Biochemist: What is the target, and where is the site?

Structural biologist: It is a YbjN domain-containing protein from Dysgonomonas capnocytophagoides. The site is a largely hydrophobic set of strands with adjoining loops.

Biochemist: The target sequence is: MDILESCINYLTDRNIPVTSNNKGTYFEFEGISFYLVYPFEGGQIIQIFACDVLKLNKRNRTKALWVINKLNCDMNYANIKIGILDFHVLVFSEAVISDESDVGQLSTLTVSMHKAITEIRKQMKRRRGKKRRVIKE

The starting nanobody, also numbered sequentially, is: EVQLVESGGGLVQPGGSLTLSCAASGFTFSSYTMAWYRQAPGKKRELVAGIMVQGPYPYMDSVKGRFTISRDNAKNSVYLQMNSLRAEDTAVYYCAALYYLRRTIDYWGQGTLVTVSS

The two are predicted to dock like this:
């Protein structure tokens, strides 16, 4: 049994459906899609990614970078990482799976990632009620 | 029109070194996990080294300390530095790519032959 299959079985045994298609292998938890990434057969590391977290643009980039830095430095979000790929914020983690007893890390890491995503979105929300900008000619 | 073009293979003596290169085109390189696989005659194709969007995958014991994978996203290229080559390293080496969220290889190169022989 490979590590990815063990992780899939862990989730399905707990009535969490896992989808595998040309987009990847993923499951839903609390309204967020989490991808299981196990690119190399025989390895002992599985990764968990959430890629639909925040899209960066010129208006939000500076604030997003400060929020990311703050949370990456916050011990309350230990064992997860927040990064950027192609102007998208990613939240991700890795688990070393040596045997079946290690598969339970999946649950702990998913909850921690979800908390981080929720906090990113909360800190990025703010009112836009100060004024609208007009393009000058 | 995805292309993975390997180069740098050849004949080398035991203890020697080679650098393999793989030039990629037709996809957003920075979003792909890149890997080198090899296949010796009569054997299954095996992972040699991988490098993910966030960094290198831990090396297999058979090549650890001798081989180094690297990528240059500006040049859409991945490299394999092979040092202290042994006869058992003789194989066709393949560049491979997969989107960072997928678990199966999307693209394979055609391969480059490395022969380690006296």

How do they meet?

Structural biologist: Every structure and binding outcome here is computed, not measured. The binder's CDR1, CDR2 and framework surround target Phe40, while CDR3 reaches target Tyr35, Phe49 and Leu85.

Biochemist: Taking that nanobody as the template, what does P56R do?

Structural biologist: Pro56, in the binder's CDR2, has no steady contact. The mutant is predicted to bind more tightly and becomes the template. Arginine packs against target Ile45 and forms a salt bridge with Glu94, probably outweighing the loss of CDR1's hydrogen bonds to target Asp86.

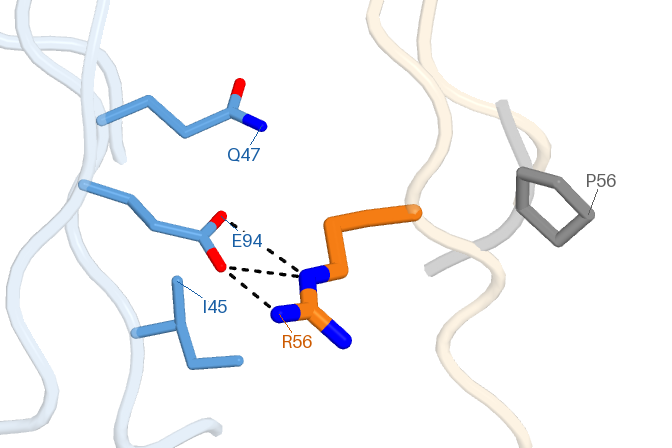
P56R, with the old side chain gray, the new one orange, and target Ile45, Gln47 and Glu94 blue. Dashes in these pictures mark polar contacts in a single prediction; the description keeps to bonds found in a majority of the models.

Biochemist: What about R56M, P58I and R103Y together?

Structural biologist: Binder Arg56 holds that bridge, Pro58 touches target Phe40, and CDR3's Arg103 meets target Leu4. Predicted binding is far weaker. No reliable pose emerges, so the missing charge is only a suspect.

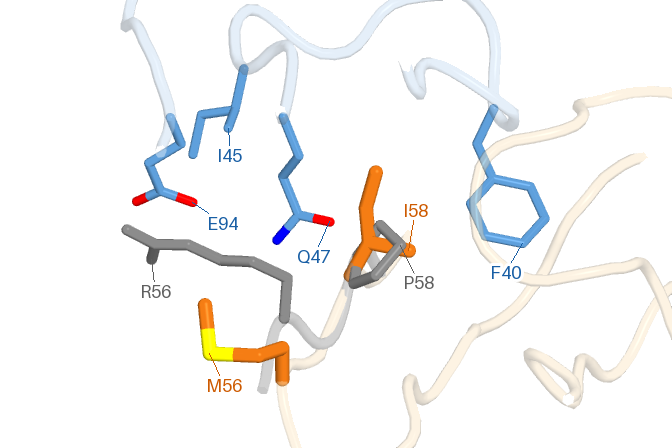
R56M and P58I overlaid on the template's pose, near target Phe40, Ile45 and Glu94.

Biochemist: And R56F alone?

Structural biologist: This replaces the arginine touching target Ile45 and Glu94, and is predicted to bind more weakly. The ring only grazes target Gln47 and cannot pair with a carboxylate, which likely explains the loss.

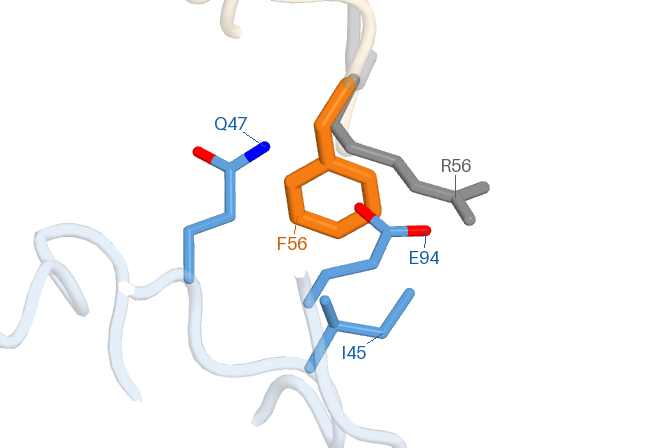
R56F beside target Ile45, Gln47 and Glu94.

Biochemist: How about R56T, L98I and R103V?

Structural biologist: Besides the same arginines, this changes CDR3's Leu98, which brushes target Pro39 and Phe40. The mutant is predicted to bind far more weakly. Isoleucine packs against target Pro39 and valine against target Leu4, Val37 and Tyr38, but threonine finds no steady partner. The added packing apparently cannot replace the bridge.

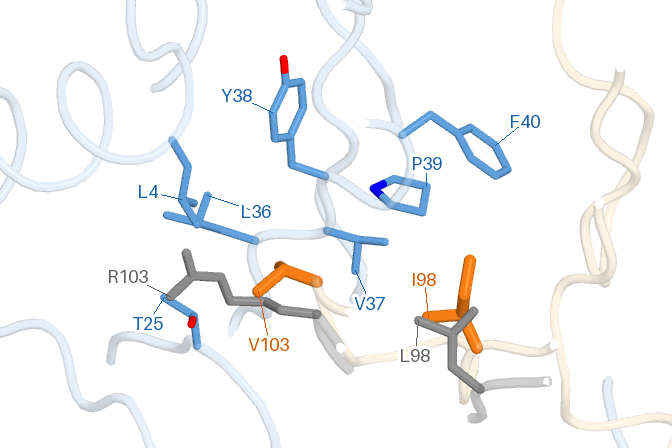
R103V and L98I with target Leu4, Val37, Tyr38 and Pro39.

Biochemist: What happens with G50L?

Structural biologist: CDR2's Gly50 lightly touches target Phe40. With leucine, the nanobody is expected to bind far more weakly and has no dependable pose. There may be little room for a side chain here.

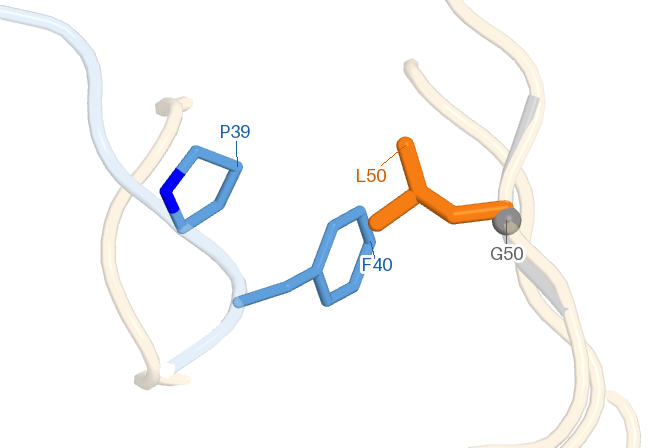
G50L overlaid on the template's pose, beside target Pro39 and Phe40.

Biochemist: And R56N?

Structural biologist: Again the arginine on target Ile45 and Glu94 goes, and predicted binding weakens. Asparagine makes no lasting contact, suggesting that polarity without reach or charge is insufficient.

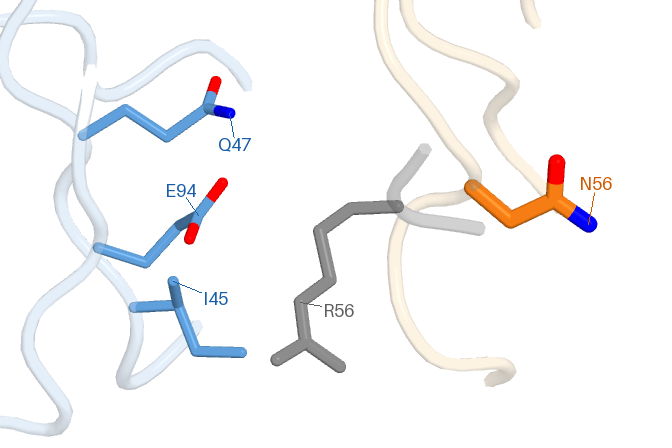
R56N near target Ile45, Gln47 and Glu94.

Biochemist: What does R102G do?

Structural biologist: CDR3's Arg102 rests on target Asn22 and hydrogen-bonds to its backbone. The mutant is predicted to bind more tightly and is the new template. Glycine merely skims target Lys23 and Gly24, but binder Leu101 gains target Cys51, and binder Arg103 and Ser31 hydrogen-bond to target Ser20 and Asp86, respectively. Perhaps flexibility lets the loop settle better.

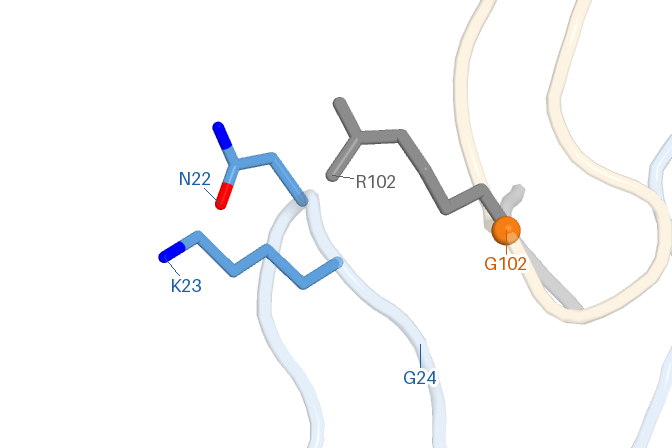
R102G beside target Asn22, Lys23 and Gly24.

Biochemist: What about Q54F, Y57L and P58Y?

Structural biologist: In CDR2, Gln54 touches target Phe49 and Phe92, binder Tyr57 has no steady partner, and binder Pro58 meets target Phe40. Predicted binding tightens, so all three mutations join the template. Phenylalanine lies against target Phe49, Gly83, Leu85, Leu90 and Phe92, tyrosine meets target Phe40 and Gly43, and leucine stays unengaged. Covering a hydrophobic patch with a ring plausibly helps, though no mutation is isolated.

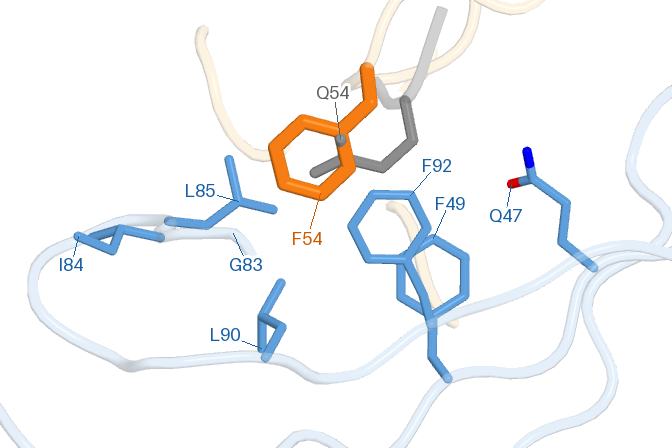
Q54F among target Phe49, Gly83, Leu85, Leu90 and Phe92.

Biochemist: And G50W, F54V and L101W?

Structural biologist: Binder Gly50 borders target Phe40, binder Phe54 covers that patch, and CDR3's Leu101 touches target Tyr35, Phe49 and Cys51. The combination is predicted to bind far more weakly. Without a trustworthy pose, crowding by the tryptophans and lost aromatic packing remain guesses.

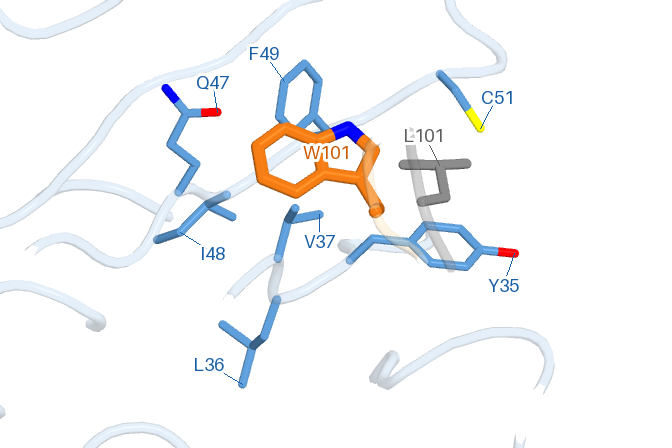
L101W overlaid on the template's pose, near target Tyr35, Phe49 and Cys51.

Biochemist: How does G50M fare?

Structural biologist: Replacing the glycine beside target Phe40 gives weaker predicted binding. Methionine reaches target Pro39, but binder Thr33 loses both target Pro39 and Phe40, so the side chain seems to disturb neighbouring packing.

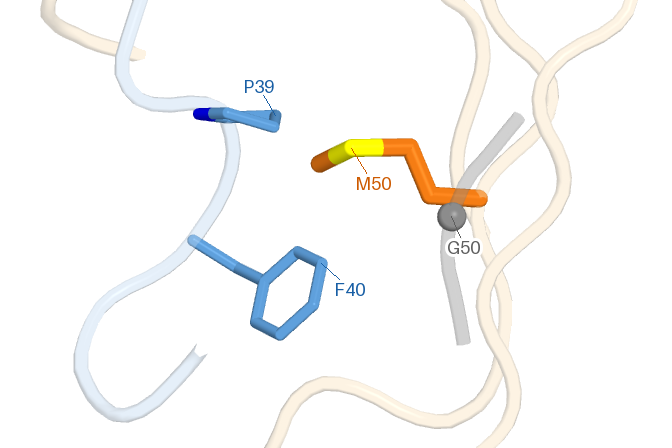
G50M with target Pro39 and Phe40.

Biochemist: What of I51L, Y100D and G102N?

Structural biologist: Binder Ile51 and Gly102 graze target Phe40 and Lys23, respectively, while CDR3's Tyr100 lies on target Phe49, Leu85 and Leu90. This mutant is predicted to bind much more weakly, with no convincing pose. Burying aspartate's charge against hydrophobic residues could be costly.

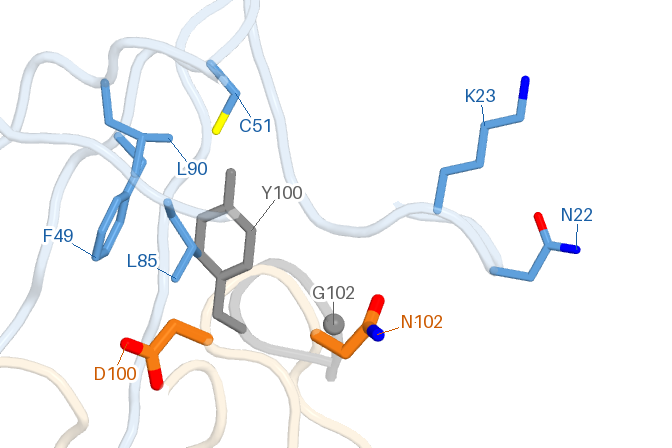
Y100D and G102N with target Lys23, Phe49, Leu85 and Leu90.

Biochemist: And M52A?

Structural biologist: CDR2's Met52 contacts target Pro39, Phe40 and Gln47. Predicted binding is about the same, so the template stays. Alanine keeps only target Phe40, suggesting the other contacts add little.

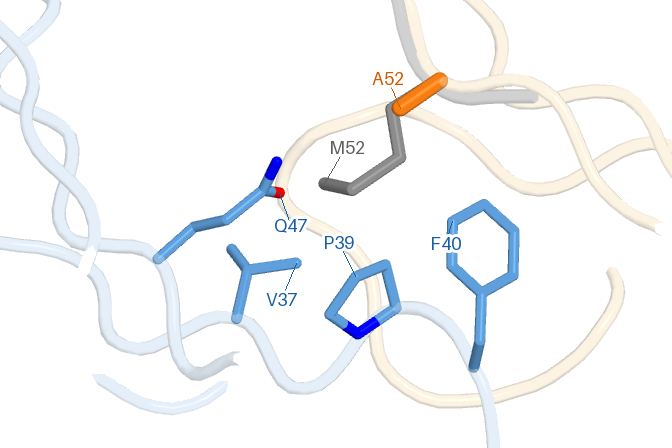
M52A near target Pro39, Phe40 and Gln47.

Biochemist: What does R103L do?

Structural biologist: Binder Arg103 now hydrogen-bonds to target Ser20 and touches Gly24. The mutant is expected to bind about as tightly. Leucine meets target Leu4 instead, perhaps trading one modest contact for another.

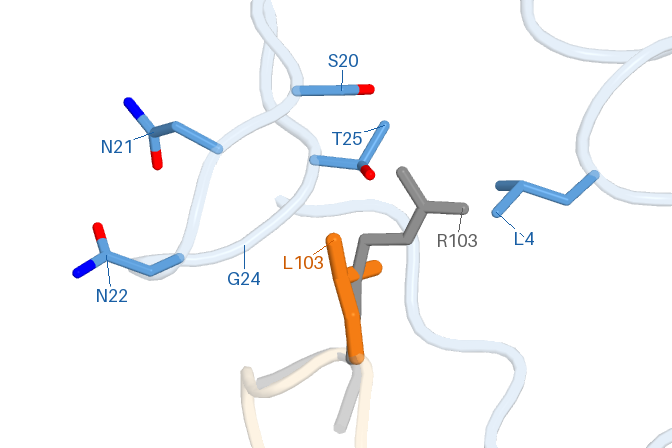
R103L with target Leu4, Ser20 and Gly24.

Biochemist: How about S30G, I51F and Y100W?

Structural biologist: Binder Ser30 and Ile51 brush target Leu85 and Phe40, respectively, and binder Tyr100 sits on the hydrophobic patch. The prediction is weaker binding. Tryptophan adds target Cys51, glycine still brushes target Leu85, and phenylalanine has no steady contact. Binder Thr33, Val53 and Leu98 lose packing, so the added bulk may shift the loops.

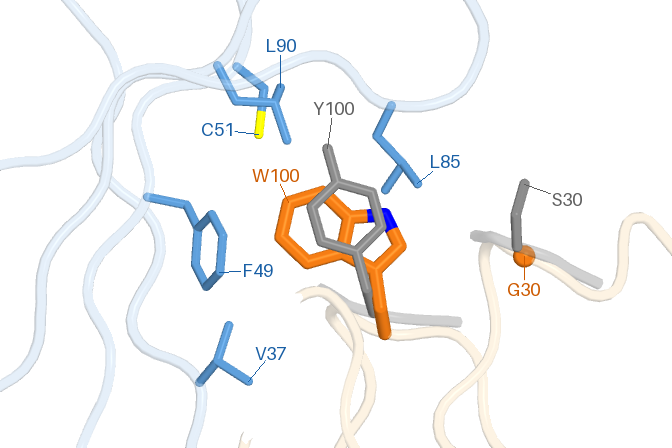
Y100W and S30G with target Phe49, Cys51, Leu85 and Leu90.

Biochemist: And M34F, G50F and Y100M?

Structural biologist: Binder Met34 and Gly50 skim target Phe40, while binder Tyr100 covers the patch. Together the mutations are predicted to weaken binding. Binder Phe50 packs against target Phe40, binder Phe34 is unengaged, and methionine keeps target Phe49 and Leu85 but misses Leu90. Binder Met52 loses target Phe40, possibly displaced by the new ring.

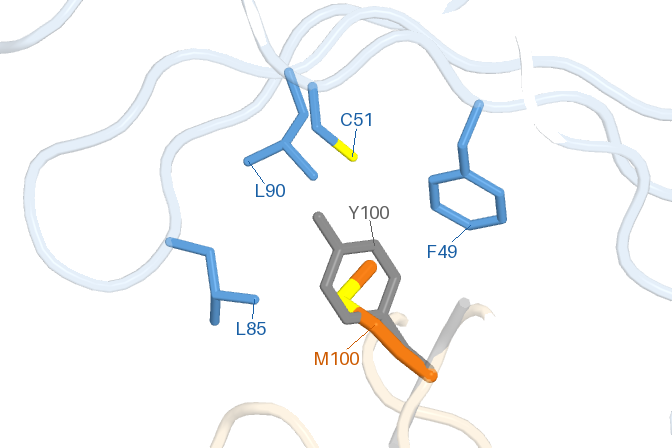
Y100M beside target Phe49, Leu85 and Leu90.

Biochemist: What happens with R103G?

Structural biologist: It removes the side chain touching target Ser20 and Gly24, and computed binding hardly changes. Glycine makes no steady contact, so this arginine looks dispensable.

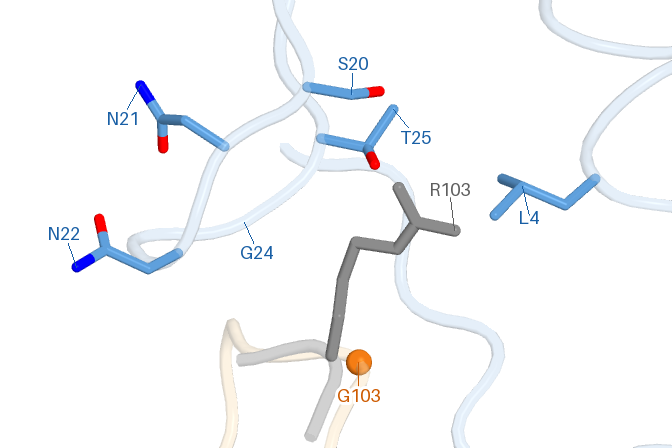
R103G near target Leu4, Ser20 and Gly24.

Biochemist: What about V53L, R56L and L101I?

Structural biologist: The valine touches target Leu85, the arginine target Ile45 and Glu94, and the leucine target Tyr35, Phe49 and Cys51. The mutant is predicted to bind far more weakly. Their replacements keep that packing and add target Gln47 and Val37, but the salt bridge disappears. That is the likeliest cause, given the single mutations at binder position 56.

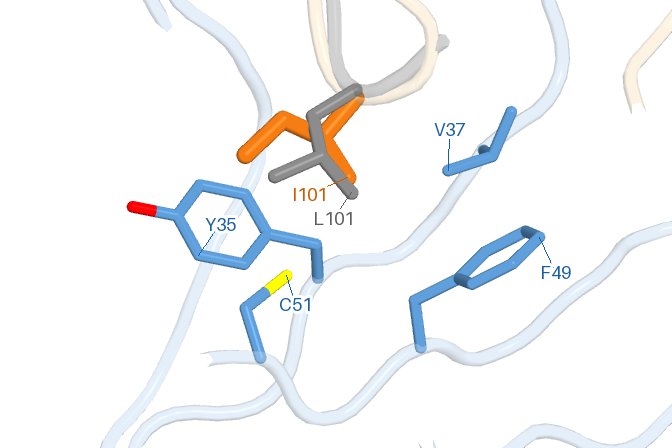
L101I among target Tyr35, Val37, Phe49 and Cys51.

Biochemist: And S30Y?

Structural biologist: CDR1's Ser30 just reaches target Leu85. Predicted binding is essentially unchanged. Tyrosine packs against target Leu85 and Asp86 and hydrogen-bonds to the latter, while binder Phe54 loses target Gly83. The contacts don't clearly explain the lack of gain.

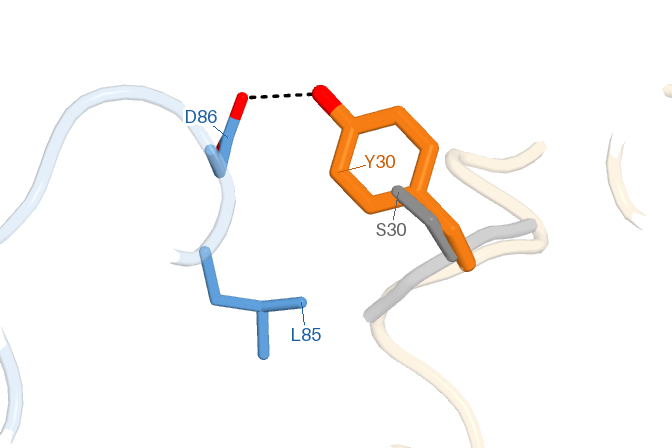
S30Y beside target Leu85 and Asp86.

Biochemist: Which design comes out best?

Structural biologist: The template carrying Q54F, P56R, Y57L, P58Y and R102G, which has a confidently modelled interface and is predicted to bind far more tightly than the start: EVQLVESGGGLVQPGGSLTLSCAASGFTFSSYTMAWYRQAPGKKRELVAGIMVFGRLYYMDSVKGRFTISRDNAKNSVYLQMNSLRAEDTAVYYCAALYYLGRTIDYWGQGTLVTVSS

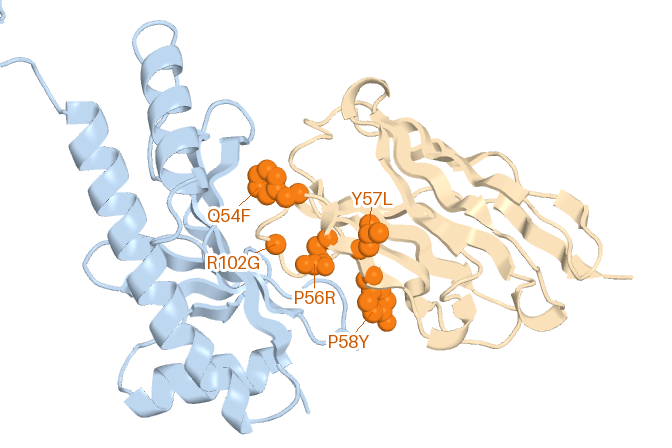
The final complex, target pale blue and binder pale orange, with side chains that differ from the start as orange spheres.

Biochemist: So what does this target want from a binder?

Structural biologist: The predictions favor a long, positive side chain, arginine, at binder position 56 to pair with target Glu94. They favor hydrophobic cover around target Phe49 from the binder's aromatic Phe54 and Tyr100 and aliphatic Leu101, plus binder Tyr58 against target Phe40, although those positions change only in combinations. Glycine is preferred at binder positions 50 and 102, whereas 30, 52 and 103 tolerate the single mutations tried. The predictions argue against losing the salt bridge, adding bulk at position 50 and, more tentatively, placing charge on the hydrophobic patch.